Side-chain replacements in an antibody Fv modeled against a Yx(FWY)xxD lipoprotein

The target is a lipoprotein from Pseudomonadota that carries the Yx(FWY)xxD motif, and the sequence may represent one domain of it. The site consists mostly of loops, together with a short helix and a little strand surface.

Target sequence: MQLLRVSTALTALLLSTTVLAADAPPASSPLKSAHGVLVNSSGMTVYTYDKDAAGSGKSSCVETCARNWPPVTAGSAALAEPWSVVTREDGSKQLAHKGKPLYTFIKDKKEGDKTGDGVGGAWHVVTDPAR

Starting Fv: VH: EVKLEESGGGLVQPGGSMKLSCAASGFTLKDVLMDWVRQSPEKGLEWVAEISAEFFNYATNYAESVKGRFTISRDDSRSVVYLQMNNLKPEDTGIYYCTGGGMDYWGQGTTLTVSS VL: DIVLTQSPASLAVSLGQRATISCRASESVNDPDVDNLNWFQQKAGQPPKFLIYAASYLASGVPARFSGSGSGTDFSLIIHPVEEDDTAVYFCQQSKKFPFTFGGGTKLEIK

Predicted complex (target, then binder):
Amino acid sequence: MQLLRVSTALTALLLSTTVLAADAPPASSPLKSAHGVLVNSSGMTVYTYDKDAAGSGKSSCVETCARNWPPVTAGSAALAEPWSVVTREDGSKQLAHKGKPLYTFIKDKKEGDKTGDGVGGAWHVVTDPAR
Amino acid sequence: EVKLEESGGGLVQPGGSMKLSCAASGFTLKDVLMDWVRQSPEKGLEWVAEISAEFFNYATNYAESVKGRFTISRDDSRSVVYLQMNNLKPEDTGIYYCTGGGMDYWGQGTTLTVSS
Amino acid sequence: DIVLTQSPASLAVSLGQRATISCRASESVNDPDVDNLNWFQQKAGQPPKFLIYAASYLASGVPARFSGSGSGTDFSLIIHPVEEDDTAVYFCQQSKKFPFTFGGGTKLEIK
């Protein structure tokens, strides 16, 4: 007379390990918005340049162009989208937003200046980092 | 208010030396590139030298006519820019302006006269 | 070096009229996509004052009667209407490459 014990493996624990799915903590945003545009840590307006193809990993403004449009330095902190780092030809690290390297403009003298917007038809402020 | 004030000009003999100073206020000097520009009746306005901001490791550039004789330097903690001028020539005579931020800000100038 | 040639060397313009000052560069000052040609005003006994950057953009506080035009090698500074306060020497300057260079200047007088 054989009595088969039913396994006690009764669904006892399908652990749902949701979630914790590896969401890294959001990196802190390296820049913030002021006066309707993205600004650097000193409150100065930052710009993108149209010849810098998004995500190419290259920064096209070099030599005296970079004197007029200084690159925004990337810090050492871990970054999450939309932020990334571009290494320039001289080895310096430039902050990028949505794959485009960021610059300031030499003619902007104080917080709130946006005198580089539209210059050459190719330089633009970053107006809405949220959508 | 941004202010640039040059000092150190005067009369010097050919072959002599002079050091100009530019006291800067009203902005954070370490973030701003600075230039010296001179003016004479014969040559007009002439760019002399530039020292970049901290981001470019204070890189310097010189007009060919002064290269090897002039040295631009800065002390950001004291908010001063300097121009050391050696082996001066009569053609170095002029008004020397300190300028900043890509020539947006100008001092009143200091006069250098190189004459025997 | 990029040579900037201004013309005329001087001009006299009636109050309220148009003054046009030309600057020609020995090679293009466009790099990249921006014309690196600037204009300065110098009144007697004063340092130069920045007027126009990137060929056509007014510096802060510059009146709208000043304008700049041109591209590549040929540029103009236009003052319209000319006012008494505009008596000065005007210089073009290039910031495309070292050494930066200035034009020889144009003296404007109100007749």
């Amino acid at each position: 007379m054989q009595l088969l014990r039913v396994s006690t493996a009764l669904t006892a624990l399908l652990l749902s390990t949701t979630v914790l799915a590896a969401d890294a903590p959001p990196a802190s945003s390296p820049l913030k918005s002021a006066h309707g545009v993205l600004v650097n840590s000193s409150g100065m307006t930052v710009y993108t340049y149209d010849k810098d193809a998004a995500g190419s990993g290259k920064s096209s403004c070099v030599e005296t162009c970079a004197r007029n449009w200084p690159p925004v330095t990337a810090g050492s902190a871990a970054l999450a989208e939309p932020w990334s780092v571009v290494t320039r030809e001289d080895g310096s690290k430039q902050l990028a937003h949505k794959g485009k390297p960021l610059y300031t403009f030499i003619k902007d003298k104080k917080e709130g200046d946006k005198t580089g917007d539209g210059v050459g038809g190719a330089w633009h402020v970053v107006t809405d980092p949220a959508r | 208010e941004v202010k640039l004030e040059e000092s150190g000009g005067g009369l010097v003999q050919p072959g002599g030396s002079m050091k100009l100073s530019c006291a800067a206020s009203g902005f954070t000097l370490k973030d701003v590139l600075m230039d010296w520009v001179r003016q004479s009746p014969e040559k007009g306005l002439e760019w002399v030298a530039e020292i970049s901001a901290e981001f470019f490791n204070y890189a310097t550039n010189y007009a060919e006519s002064v290269k090897g004789r002039f040295t631009i330097s800065r002390d950001d903690s004291r908010s001063v820019v300097y121009l050391q001028m050696n082996n001066l020539k009569p053609e170095d005579t002029g008004i020397y302006y300190c300028t900043g931020g890509g020539m947006d800000y100008w001092g009143q100038g200091t006069t250098l006269t190189v004459s025997s | 070096d990029i040579v900037l040639t201004q013309s005329p060397a001087s001009l006299a313009v009636s109050l309220g009229q148009r003054a046009t000052i030309s600057c020609r560069a020995s090679e293009s000052v466009n790099d990249p996509d921006v014309d690196n040609l600037n204009w300065f005003q110098q009144k007697a006994g004063q340092p130069p004052k920045f007027l126009i950057y990137a060929a056509s953009y007014l510096a802060s506080g510059v009146p709208a009667r000043f304008s700049g035009s041109g591209s590549g090698t040929d540029f103009s500074l236009i003052i319209h209407p000319v006012e008494e306060d505009d008596t000065a020497v005007y210089f073009c300057q290039q910031s495309k490459k070292f050494p930066f260079t200035f034009g020889g200047g144009t003296k404007l007088e109100i007749k």

All structures and binding outcomes here are predictions from modeled interfaces, not measurements. Numbering is sequential along each chain. Binder residues are marked VH or VL, and each round modifies the template, meaning the best design so far.

Round 1. The replacement is VL aspartate 31 to tyrosine, in CDR-L1; relative to the starting design, predicted binding improves. The aspartate has no persistent contact, whereas the tyrosine hydrogen-bonds to the backbone of target Val62 and rests against Cys65. Its greater reach, with a ring and a polar tip, probably outweighs the loss of a hydrogen bond from the VL Pro32 backbone to target Tyr49. This variant becomes the template.

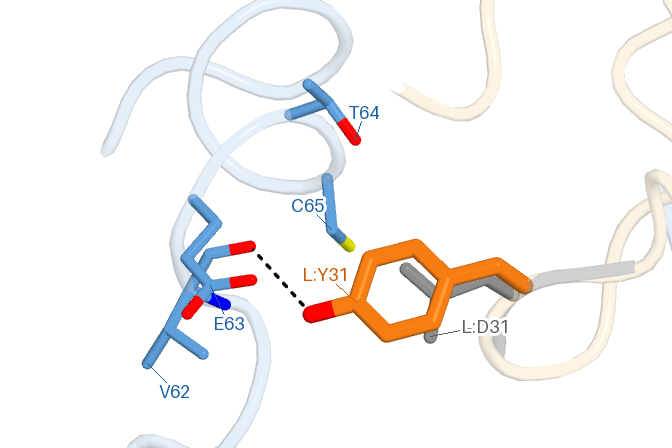
VL aspartate 31 to tyrosine beside target Val62 to Cys65, with the old side chain gray, the new one orange and target residues blue. These views use one predicted model apiece and draw its polar contacts as dashes; a bond that most other predictions lack is treated as absent in the text.

Round 2. With VH glycine 102 to tyrosine, VL tyrosine 31 to phenylalanine and VL serine 95 to tyrosine, the Fv is predicted to grip far worse. No reliable complex emerges. In the template, the VH Gly102 backbone bonds to target Lys107 and VL Ser95 grazes target Thr64 and Asn68. Large rings may crowd these places, and phenylalanine lacks the hydroxyl of VL Tyr31, but the effects cannot be separated. The template stands.

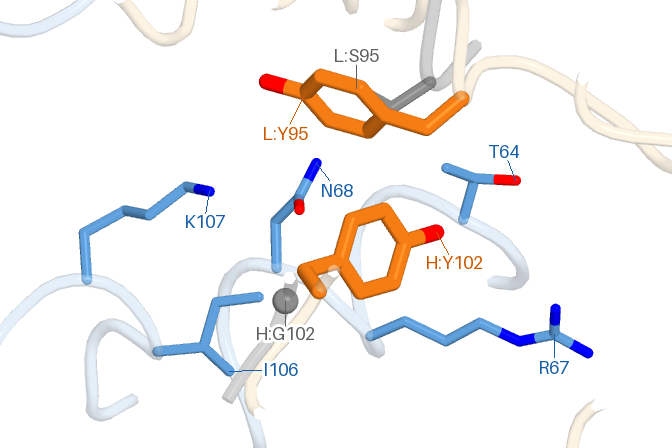
VH glycine 102 to tyrosine and VL serine 95 to tyrosine, with target Thr64, Arg67, Asn68, Ile106 and Lys107.

Round 3. Combining VH leucine 33 to valine, VL proline 32 to leucine and VL lysine 97 to arginine gives a better predicted binder. VL Leu32 keeps the contact with target Cys65 and trades packing against Tyr49 for a backbone hydrogen bond to it, perhaps helped by the removal of proline's constraint. VH Val33 largely withdraws from target Arg67 and Ile106, while VL Arg97, like the lysine, only brushes target Thr64. None can be credited alone, and all three enter the template.

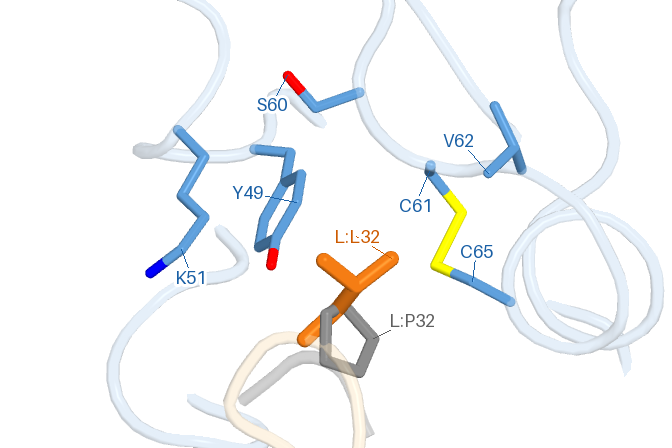
VL proline 32 to leucine, with target Tyr49, Lys51, Ser60, Cys61, Val62 and Cys65.

Round 4. The replacements are VH glycine 101 to aspartate, VH tyrosine 105 to proline and VL phenylalanine 100 to valine; predicted binding deteriorates. VH Asp101 gains contact with target Ile106 and a backbone bond to Lys109. However, VH Pro105 gives up the tyrosine's packing against that lysine, and VH Asp104 exchanges its salt bridge to it for a backbone bond. VL Val100 loses Thr64 and scarcely reaches Arg67 on the target. These losses may outweigh the gains, and the template is retained.

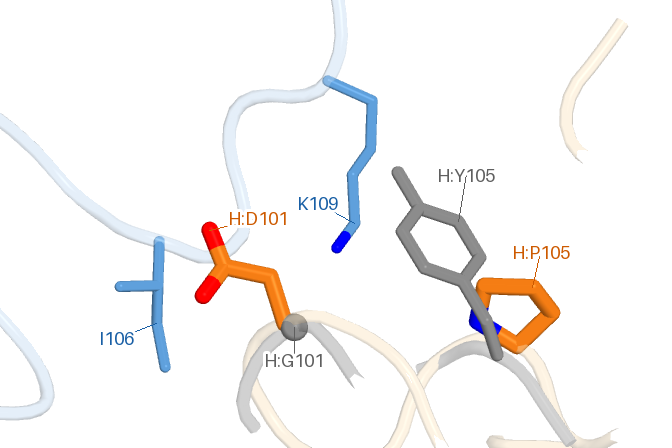
VH glycine 101 to aspartate and VH tyrosine 105 to proline, with target Ile106 and Lys109.

Round 5. With VH phenylalanine 55 to glutamine, in CDR-H2, the Fv is expected to grip better. The ring lies against target Pro71 and Thr73, whereas the amide hydrogen-bonds to the Pro71 backbone. VH Phe56 also gains contact with target Pro70, and VL Leu32 with target Tyr49. An available backbone carbonyl apparently makes this loop suit a polar donor. The glutamine is carried forward.

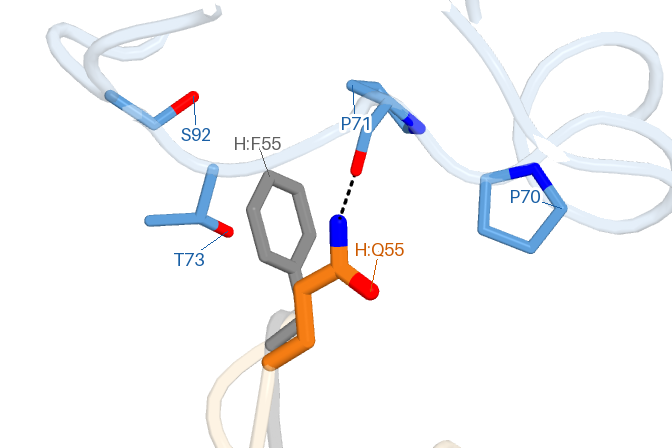
VH phenylalanine 55 to glutamine, with target Pro70, Pro71, Thr73 and Ser92.

Round 6. Changing VL aspartate 33 to glycine gives a worse predicted binder. The aspartate forms a salt bridge with target Lys51, hydrogen-bonds to Tyr49 and contacts Ala122. Glycine merely skims Gly120, and neighboring VL Leu32 loses its packing against target Tyr49. The carboxylate's polar contacts probably matter, and it stays in the template.

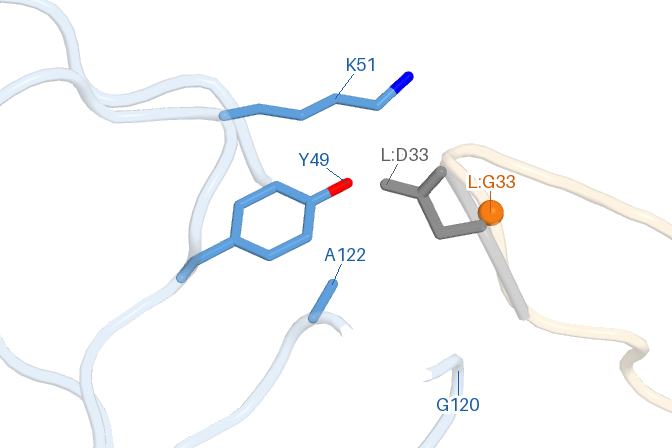
VL aspartate 33 to glycine, with target Tyr49, Lys51, Gly120 and Ala122.

Round 7. The replacement is VL tyrosine 53 to methionine, in the framework; predicted binding deteriorates sharply. Methionine still meets target Phe105 and Lys107 and adds Val119, but cannot reproduce the hydrogen bond to the Thr115 backbone. Nearby, VL Asp33 loses its bond to target Tyr49, and VL Val34 leaves target Val119. Hydrophobic contact alone seems insufficient here, and the tyrosine is kept.

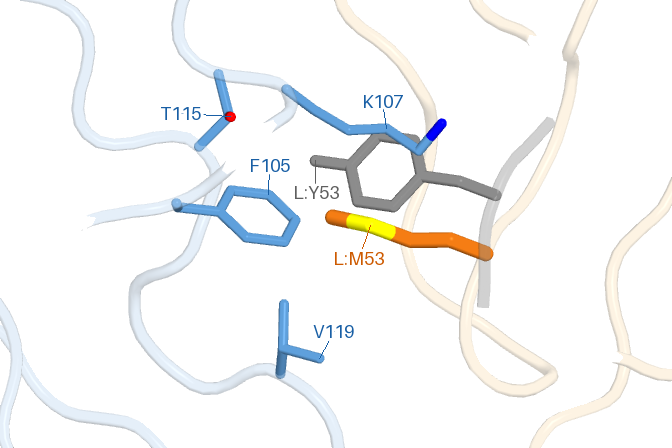
VL tyrosine 53 to methionine, with target Phe105, Lys107, Thr115 and Val119.

Round 8. With VH glutamine 55 to glutamate, VL tyrosine 57 to phenylalanine and VL phenylalanine 98 to alanine, the modeled grip is much weaker. VH Glu55 bonds to target Thr73 instead of the Pro71 backbone. VL Phe57 retains target Val119 but loses the hydrogen bond to the Gly118 backbone, and VL Ala98 nearly lets go of target Thr64. Removing donors and a packing ring could each contribute. The template is unchanged.

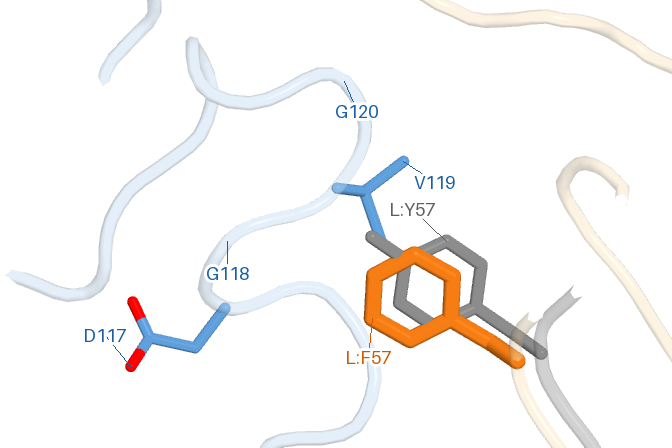
VL tyrosine 57 to phenylalanine, with target Asp117 to Gly120.

Round 9. Together, VH aspartate 35 to phenylalanine, VH tyrosine 105 to glutamate and VL leucine 32 to lysine give a far worse predicted binder. The model cannot place it with any certainty. VH Phe35 cannot keep the aspartate's salt bridge to target Arg67, and VL Lys32 brings a charge where leucine meets target Tyr49 and Cys65. VH Tyr105 has only slight contact to lose, with target Lys109. The cause is unresolved, and the template stands.

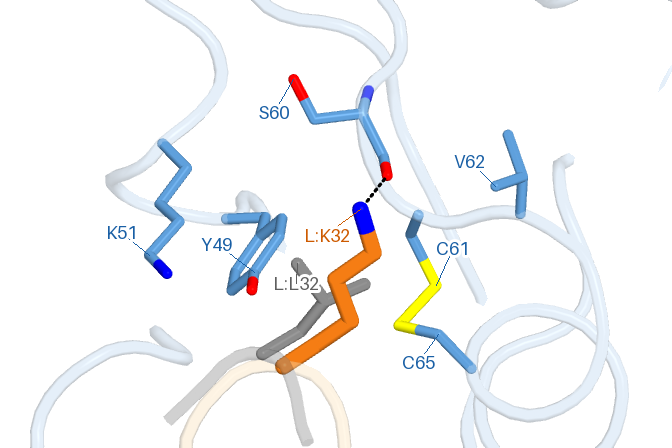
VL leucine 32 to lysine, with target Tyr49, Lys51, Ser60, Cys61, Val62 and Cys65.

Round 10. The replacements are VH glutamine 55 to glutamate, VH glycine 101 to asparagine and VL phenylalanine 100 to tyrosine; predicted binding falls steeply. VH Asn101 gains a hydrogen bond to the target Ile106 backbone, but VH Glu55 loses the one to Pro71. VL Tyr100 shifts from target Arg67 to Thr64, and the arginine also loses its salt bridge with VH Asp35 and its packing with VH Glu50. Disruption around this arginine is a plausible cost. Nothing is carried forward.

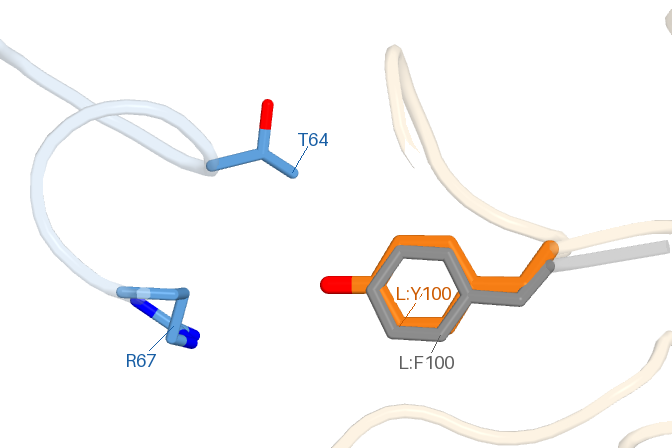
VL phenylalanine 100 to tyrosine, with target Thr64 and Arg67.

Round 11. With VH aspartate 35 to glycine, VH glycine 102 to leucine and VL tyrosine 31 to leucine, the Fv is predicted to hold far less well. VH Leu102 settles against target Arg67, Asn68 and Ile106, with a backbone bond to Lys107. Yet VH Gly35 abandons the Arg67 salt bridge, and VL Leu31 loses the tyrosine's hydrogen bonds to target Val62 and, in this template, Glu63. Added packing apparently cannot offset these polar losses. The template remains.

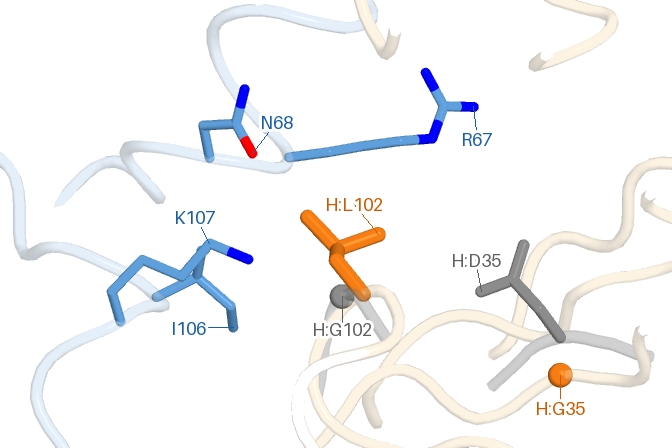
VH glycine 102 to leucine and VH aspartate 35 to glycine, with target Arg67, Asn68, Ile106 and Lys107.

Round 12. Combining VH glutamate 50 to tryptophan, VL aspartate 33 to tyrosine and VL tyrosine 53 to isoleucine gives a much poorer predicted binder. No dependable binding arrangement is found. The replacements remove the groups that form salt bridges with target Arg67 and Lys51 and hydrogen-bond to the Thr115 backbone, so several anchors probably fail together. The template is retained.

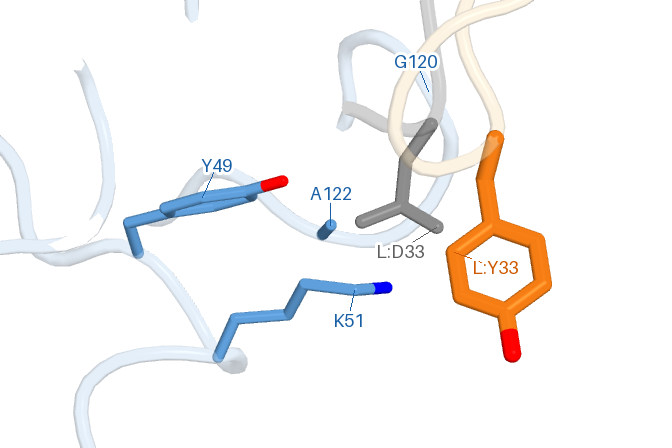
VL aspartate 33 to tyrosine, with the variant laid onto the template's pose, beside target Tyr49, Lys51, Gly120 and Ala122.

Round 13. The replacements are VH phenylalanine 56 to methionine, VH glycine 102 to proline and VL leucine 32 to methionine; predicted binding deteriorates. VL Met32 extends its contacts to target Ser60 and Trp123, and VH Pro102 presses against target Arg67 and Ile106. VH Met56 keeps target Ala66 but loses Pro70 and Pro71, which a flat ring may suit better. The salt bridge from VH Asp35 to target Arg67 also disappears, another possible cost. The template stands.

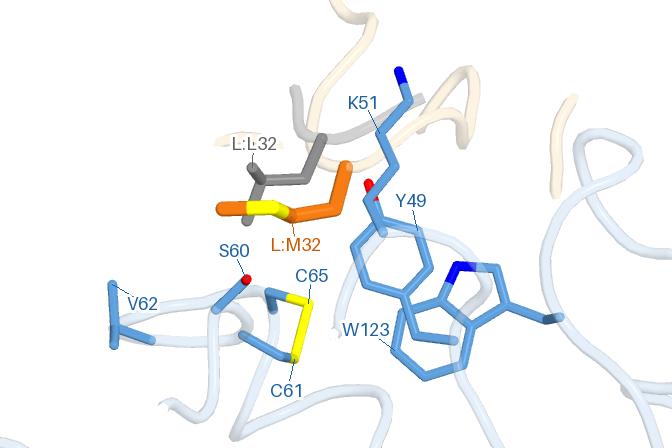
VL leucine 32 to methionine, with target Tyr49, Lys51, Ser60, Cys61, Val62, Cys65 and Trp123.

Round 14. With VH aspartate 35 to asparagine, VL leucine 32 to histidine and VL tyrosine 57 to phenylalanine, the expected grip is far weaker. VL His32 preserves the leucine's contacts and adds a hydrogen bond to the target Ser60 backbone. Neutral VH Asn35 hardly engages target Arg67, and VL Phe57 again lacks the bond to target Gly118. Similar shapes seem unable to substitute for the charge and the hydroxyl, though neither is tested alone. The template is unchanged.

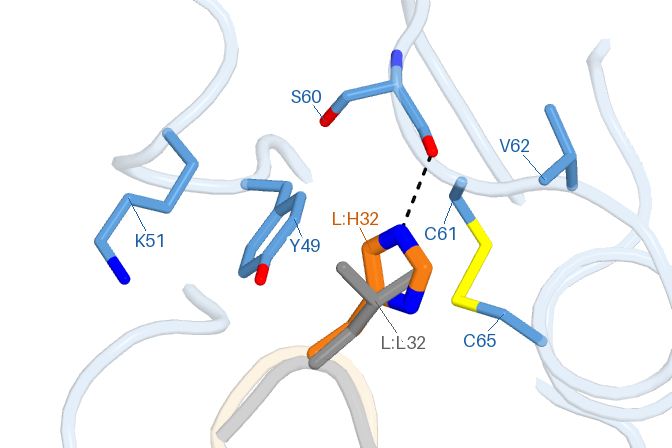
VL leucine 32 to histidine, with target Tyr49, Lys51, Ser60, Cys61, Val62 and Cys65.

Round 15. Changing VH tyrosine 105 to methionine, in CDR-H3, gives a worse predicted binder. The tyrosine only grazes target Lys109, and methionine makes no lasting contact. Elsewhere, VH Gly102 gains a backbone bond to target Lys107 while VH Phe56 leaves target Ala66. These small shifts do not clearly explain the result. The tyrosine stays.

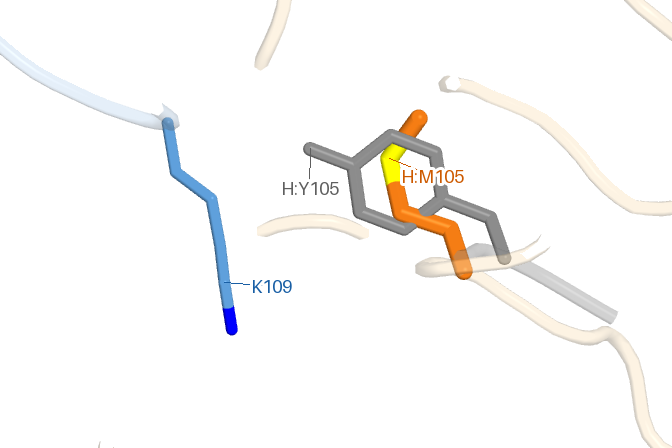
VH tyrosine 105 to methionine, with target Lys109.

Round 16. The replacement is VL phenylalanine 100 to lysine, in CDR-L3; predicted binding deteriorates greatly. The ring lies against target Arg67, whereas lysine finds no stable partner. The arginine also loses its salt bridge with VH Asp35 and its packing with VH Glu50. The phenyl ring probably helps seat it, consistent with the weakened contact seen with valine and tyrosine, and a nearby positive charge may add repulsion. The phenylalanine is kept.

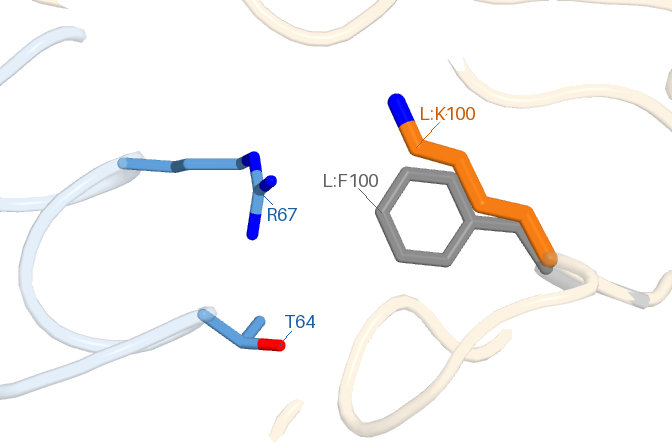
VL phenylalanine 100 to lysine, with target Thr64 and Arg67.

Round 17. With VL aspartate 33 to tryptophan, the Fv is predicted to grip worse. The indole spreads over target Tyr49, Asp50, Lys51 and Ala122 but forfeits the salt bridge and hydrogen bond. As both glycine and tryptophan fall short, the carboxylate appears to matter more than size. The template stands.

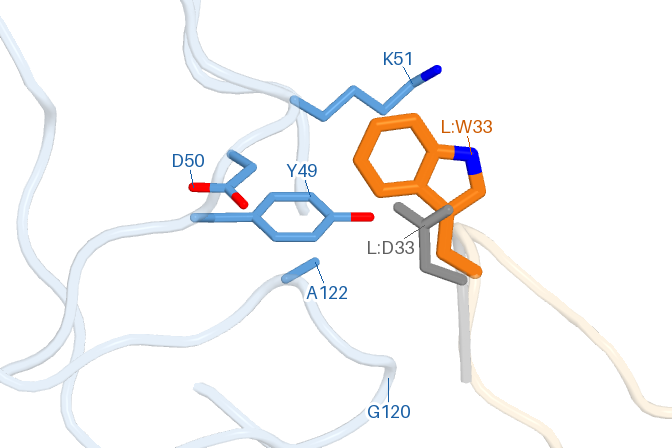
VL aspartate 33 to tryptophan, with target Tyr49, Asp50, Lys51, Gly120 and Ala122.

The best design is the template from round 5, which has a confidently modeled interface and is predicted to bind far better than the starting Fv. It carries VH Val33 and Gln55 with VL Tyr31, Leu32 and Arg97.

Final Fv: VH: EVKLEESGGGLVQPGGSMKLSCAASGFTLKDVVMDWVRQSPEKGLEWVAEISAEQFNYATNYAESVKGRFTISRDDSRSVVYLQMNNLKPEDTGIYYCTGGGMDYWGQGTTLTVSS VL: DIVLTQSPASLAVSLGQRATISCRASESVNYLDVDNLNWFQQKAGQPPKFLIYAASYLASGVPARFSGSGSGTDFSLIIHPVEEDDTAVYFCQQSKRFPFTFGGGTKLEIK

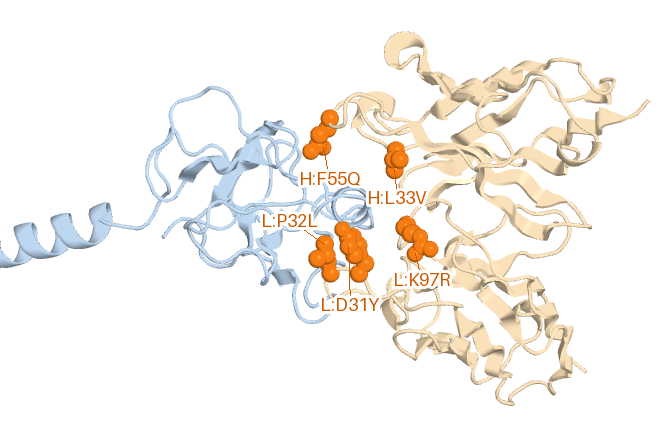
The final complex, with the target pale blue, the binder pale orange and side chains that differ from the start as orange spheres.

For this target, the predictions favor acidic partners for its basic residues: VH Asp35 and Glu50 for Arg67, VH Asp104 for Lys107, and VL Asp33 for Lys51. They also favor side chains that can donate hydrogen bonds to its loop backbones: VL Tyr31 to Val62, VL Tyr53 to Thr115, VL Tyr57 to Gly118, and VH Gln55 to Pro71. Nonpolar contacts complete the modeled interface, with VL Phe100 against target Arg67, VL Phe98 against target Thr64, VH Phe56 against target Pro70 and Pro71, and VL Leu32 against target Tyr49 and Cys65.

Single replacements support the choices at VL 31, 33, 53 and 100 and at VH 55, and favor tyrosine over methionine at VH 105; the rest depend on combined changes or modeled contacts. The predictions argue against placing positive charge beside target Arg67, removing its acidic partners, or trading salt bridges and backbone-directed hydrogen bonds for extra hydrophobic bulk.